A glutamate on one of the helices of RutR, an HTH-type transcriptional regulator from a BD1-7 clade bacterium, is the most distinctive residue of this site: the starting nanobody gathers much of its CDR2 loop around it. All structures and binding outcomes here are computed, not measured.

The target, possibly one domain of the protein: MVRTRKAPADRRAQILQATFDLVTQQGYQSVSMRDVAARCGISKAAIYVYFPTKEALYNTVIQNALALRLQLIEAALTPDLPVYEQLFNVLHAVFHLTAYKSESMTSLIELSHVYAEAELAAHKLAIVQILTDIIASGEQQGGIQLPAQLASASDAAHLLIDAATGVAGTLDMHTDAPVDQQLRQKLSQLTSTFLCGWQSGTGHHR

The starting nanobody, numbered sequentially rather than by an antibody scheme: QVQLQESGGGLVQAGGSLRLSCAASGNTSGITYMGWYRQAPGKEREFVAAIFLTGVTKYADSVKGRFTISRDNAKNTVYLQMNSLKPEDTAVYYCASGWRIYWGQGTQVTVSS

That glutamate is the target's Glu74. Nearby, the binder's CDR3 lies against another helix around Asp133, and its framework meets a loop carrying Pro79 and Asp80. Each mutant is built on the current lead, initially this starting design, and compared with it.

What happens with F52V in CDR2 and W99H in CDR3?

Prediction: The mutant scores far below the current lead and has no reliable pose. The binder's Phe52 rested on the target's Glu74 and Leu77, while Trp99 covered Leu77, Pro79, Gln86, Asp133, Ile134 and Ser137. Both replacements remove nonpolar surface, so either could be responsible.

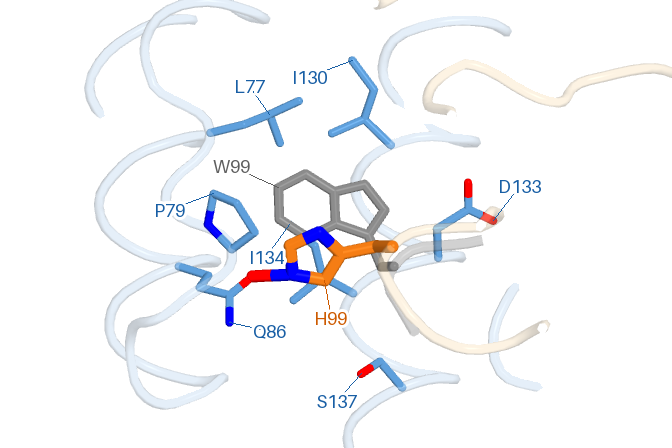
W99H near the target's Leu77, Pro79 and Ile134, with the old side chain gray, the new one orange and target residues blue. In every panel, a dashed line is a polar contact in that particular model; the text counts only contacts that most of the models share.

How do G30W in CDR1 and L53Y in CDR2 fare?

Prediction: Together they are predicted to be very harmful, leaving no dependable placement. The binder's Gly30 only grazed the target's Gln129 and Asp133, and Leu53 hydrogen-bonded to Glu74 through its backbone. One or both aromatic rings may be hard to accommodate.

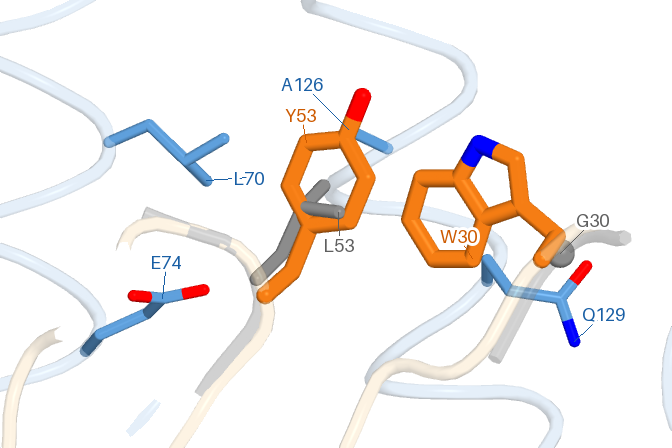
L53Y and G30W with the target's Leu70, Glu74, Ala126 and Gln129.

What about L53N and T54D, side by side in CDR2?

Prediction: This pair comes out far behind, with no convincing complex. The binder's Thr54 sat against the target's Leu70, Gln71 and Glu74, hydrogen-bonding to Glu74 through both backbone and side chain. An aspartate there would plausibly repel the glutamate, though L53N may contribute too.

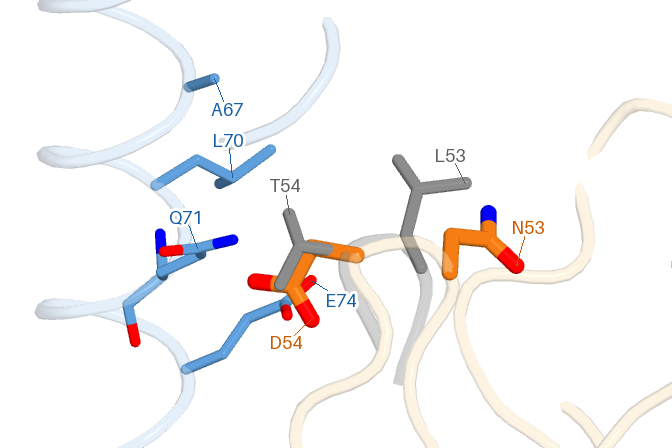
T54D and L53N, overlaid on the earlier pose, beside the target's Leu70, Gln71 and Glu74.

What does L53R do at that spot?

Prediction: It scores above the current lead and is carried forward. The binder's Arg53 keeps the backbone hydrogen bond to the target's Glu74, and elsewhere its Arg100 gains a salt bridge to Asp80. Positive charge may suit this acidic neighborhood, but Arg53 forms no salt bridge itself, so the contacts give only a partial explanation.

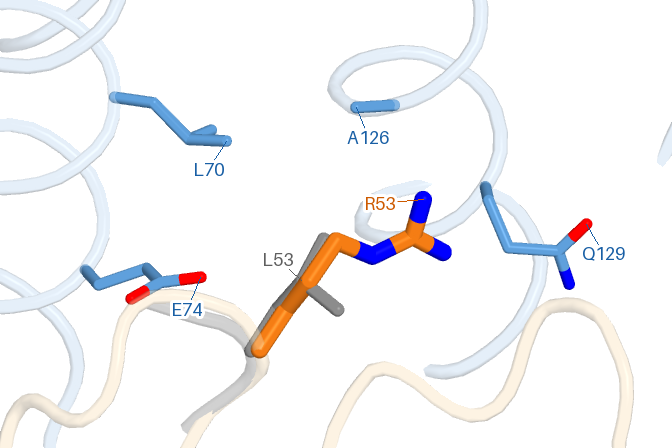
L53R near the target's Leu70, Glu74 and Gln129.

How does CDR3 respond to I101T?

Prediction: The replacement is predicted to be harmless but no help, and is not kept. Like isoleucine, the binder's Thr101 touches the target's Gln140 and hydrogen-bonds to it through the backbone. Contact with Ala136 and Ser137 goes, as does the Arg100 salt bridge, apparently at little net cost.

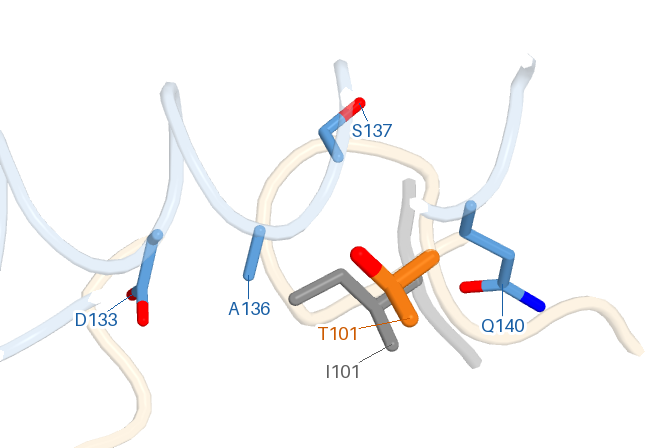
I101T beside the target's Ala136, Ser137 and Gln140.

And if W99F accompanies I101T?

Prediction: The mutant scores about level with the current lead, which stays. The binder's Phe99 retains most of tryptophan's contacts but leaves the target's Ser137, and its backbone bonds to Gln141 instead. Thr101 touches Ser137 and Gln140 without a hydrogen bond, and the Arg100 salt bridge is lost. New contacts from the binder's Tyr37 and Phe52 to the target's Pro79 may compensate.

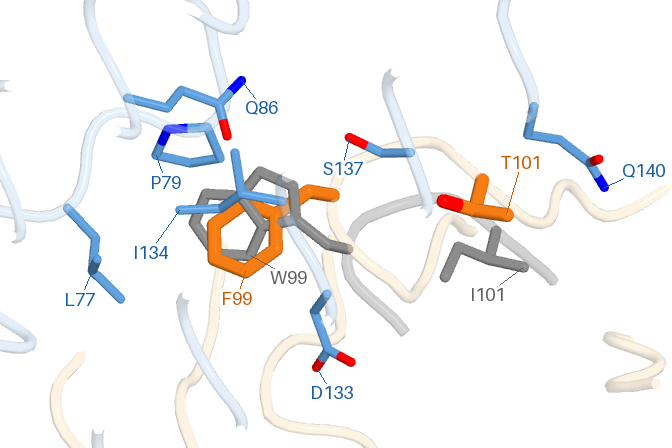
W99F and I101T with the target's Leu77, Pro79, Ile134, Ser137 and Gln140.

What is the effect of I101W?

Prediction: It scores far below the current lead, and no trustworthy pose emerges. The binder's Ile101 lay against the target's Ala136, Ser137 and Gln140. Since threonine is tolerated here, the likely problem is tryptophan's bulk so close to the helix.

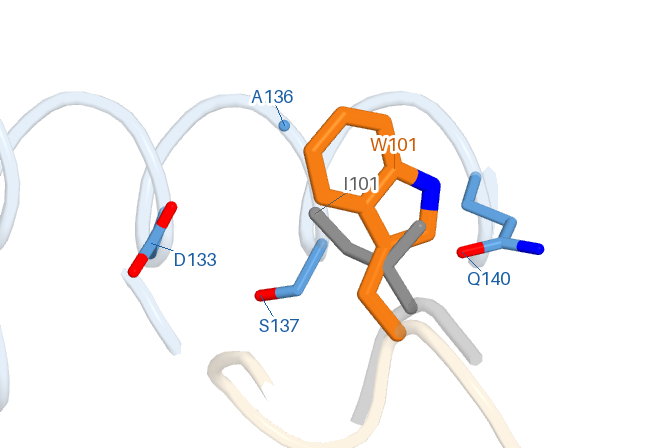
I101W beside the target's Ala136, Ser137 and Gln140.

Where do M34V in CDR1 and G98H in CDR3 take the design?

Prediction: The mutant comes out ahead and becomes the current lead. The binder's Gly98 merely brushed the target's Asp133, whereas His98 sits against it, a reasonable place for a polar ring. Neither methionine nor valine at binder position 34 makes lasting target contact. The gain comes despite Phe47 leaving the target's Asp80 and Trp99 losing its backbone bond to Ser137. His98 is the more visible explanation, but the replacements are not tested separately.

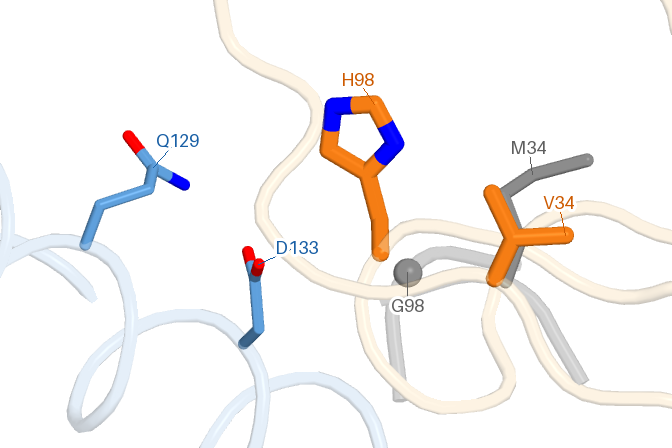
G98H and M34V with the target's Gln129 and Asp133.

How does W99F behave by itself in this background?

Prediction: It is predicted to be harmful. The binder's Phe99 still reaches the target's Leu77, Gln86, Asp133 and Ile134, but misses Pro79 and Ser137. The smaller ring seems unable to span the full distance between loop and helix.

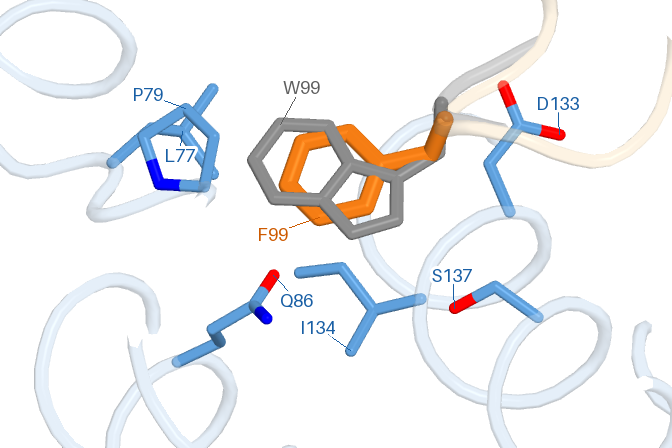
W99F among the target's Leu77, Pro79, Ile134 and Ser137.

What follows from Y33N in CDR1?

Prediction: This mutant comes out behind. The binder's Tyr33 leaned on the target's Pro79, a typical pairing of aromatic ring and proline, while Asn33 only skims Asp133. Neighboring Thr32 also loses its hydrogen bond to Asp133. The binder's Phe52 picks up contact with Pro79, seemingly too little to make up the difference.

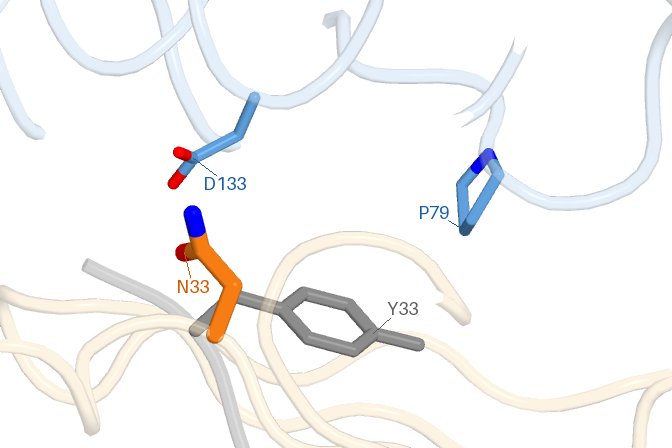
Y33N with the target's Pro79 and Asp133.

What does I101T do now that Val34 and His98 are present?

Prediction: This time it is predicted to be helpful, and joins the current lead. The binder's Thr101 keeps the backbone bond to the target's Gln140 while giving up Ala136 and Ser137, and framework Phe47 regains Asp80. A smaller side chain may let this version settle differently, but the contacts do not fully explain why the same replacement was neutral before.

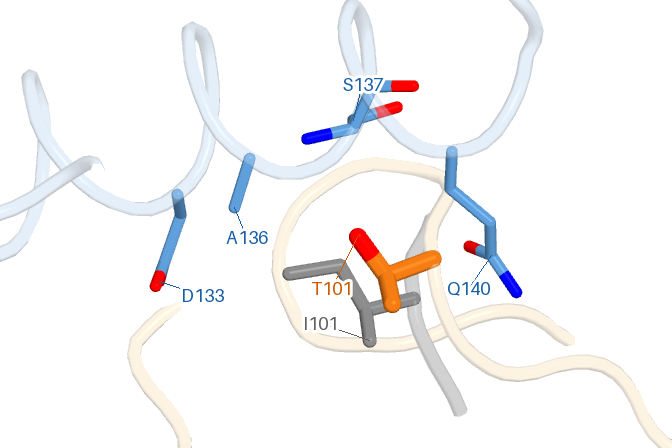
I101T near the target's Asp133, Ser137 and Gln140.

How do F52Y in CDR2 and R100H in CDR3 turn out?

Prediction: The mutant scores far below the current lead and lacks a credible pose. The binder's Phe52 lay on the target's Glu74 and Leu77, where an added hydroxyl might not fit. Arg100 by now only lightly touched the region around Asp80 and Gln141, though its charge could still matter. Neither replacement can be singled out.

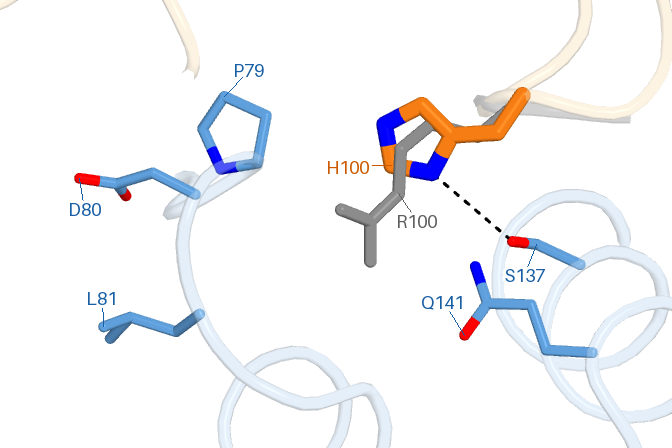
R100H near the target's Pro79, Asp80, Leu81 and Gln141.

What about W99F with Val34, His98 and Thr101 all in place?

Prediction: It comes out behind. The binder's Phe99 holds the target's Pro79, Asp133 and Ile134 but loses Leu77, Gln86 and Ser137, and Thr101 drops its bond to Gln140. Fresh contacts from Phe52 to Pro79, Lys58 to Leu77 and Arg100 to Gln141 apparently fall short. Phenylalanine's earlier level result thus seems to depend on the background.

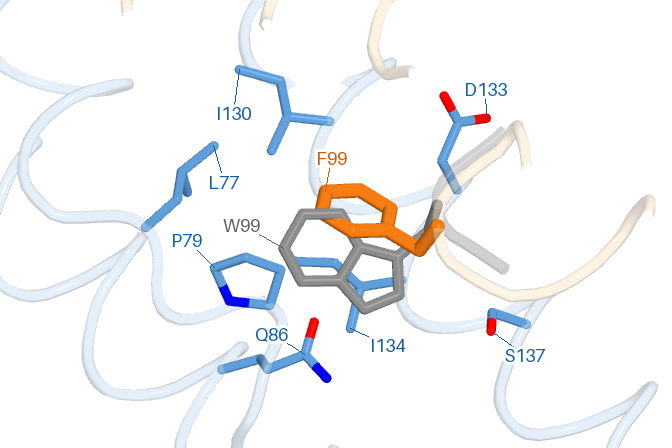
W99F with the target's Leu77, Pro79, Gln86 and Ile134.

What does K58W bring to CDR2?

Prediction: It is predicted to be strongly harmful, with no well-defined binding position. The binder's Lys58 touched the target's Ala75 and hydrogen-bonded to the backbone of Ala75 and Leu77, where the helix gives way to a loop. A flexible, positively charged side chain suits exposed backbone carbonyls, and a rigid indole probably cannot stand in for it.

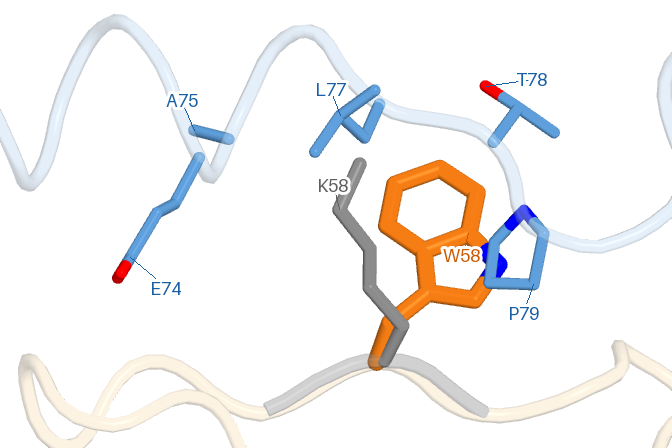
K58W, overlaid on the earlier pose, near the target's Ala75, Leu77 and Pro79.

And how does F52L fare alongside R100H?

Prediction: The pair scores far below the current lead, again without a reliable pose. Leucine removes the binder's aromatic face from the target's Glu74 and Leu77, and histidine removes most of the positive charge near Asp80. Every mutant altering Phe52 fares badly, but each carries a second replacement, so blame remains uncertain.

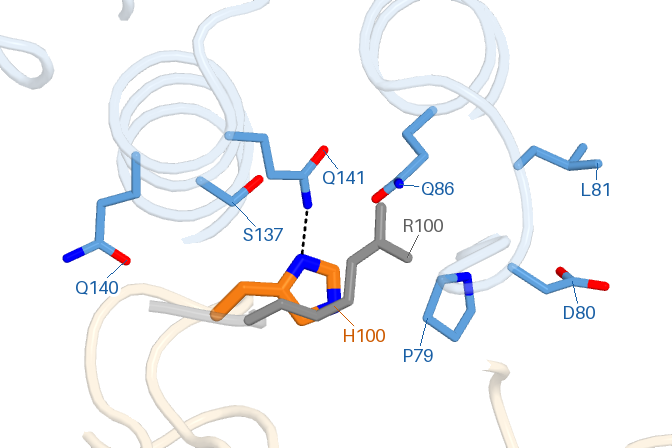
R100H near the target's Asp80, Leu81, Ser137 and Gln141.

The best design overall carries M34V, L53R, G98H and I101T. It scores far above the start, and its predicted interface is confident.

Its sequence: QVQLQESGGGLVQAGGSLRLSCAASGNTSGITYVGWYRQAPGKEREFVAAIFRTGVTKYADSVKGRFTISRDNAKNTVYLQMNSLKPEDTAVYYCASHWRTYWGQGTQVTVSS

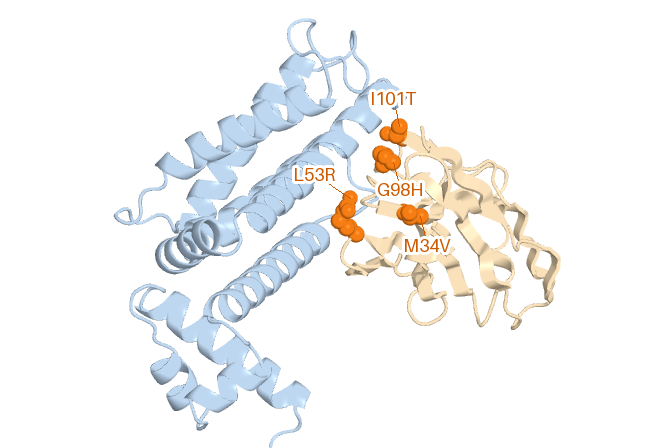
The final complex, with the target pale blue, the binder pale orange and side chains that differ from the start as orange spheres.

For this target, the predictions favor a large aromatic at binder position 99, with tryptophan spanning the target's Leu77, Pro79 and Ile134, and a tyrosine at 33 against Pro79. In CDR2 they favor arginine at 53 and lysine at 58, the latter bonding to the target's backbone. Phe52 and Thr54 around Glu74, and Arg100 near Asp80, look worth keeping, though they were only changed in pairs. Along the target's other helix, the preferred arrangement has Thr32 and His98 at Asp133, with His98 accompanied by Val34, and a compact threonine at 101 whose backbone bonds to Gln140.

The predictions argue against tryptophan at 58 or 101, smaller side chains at 33 or 99 and, less certainly, negative charge beside the target's Glu74.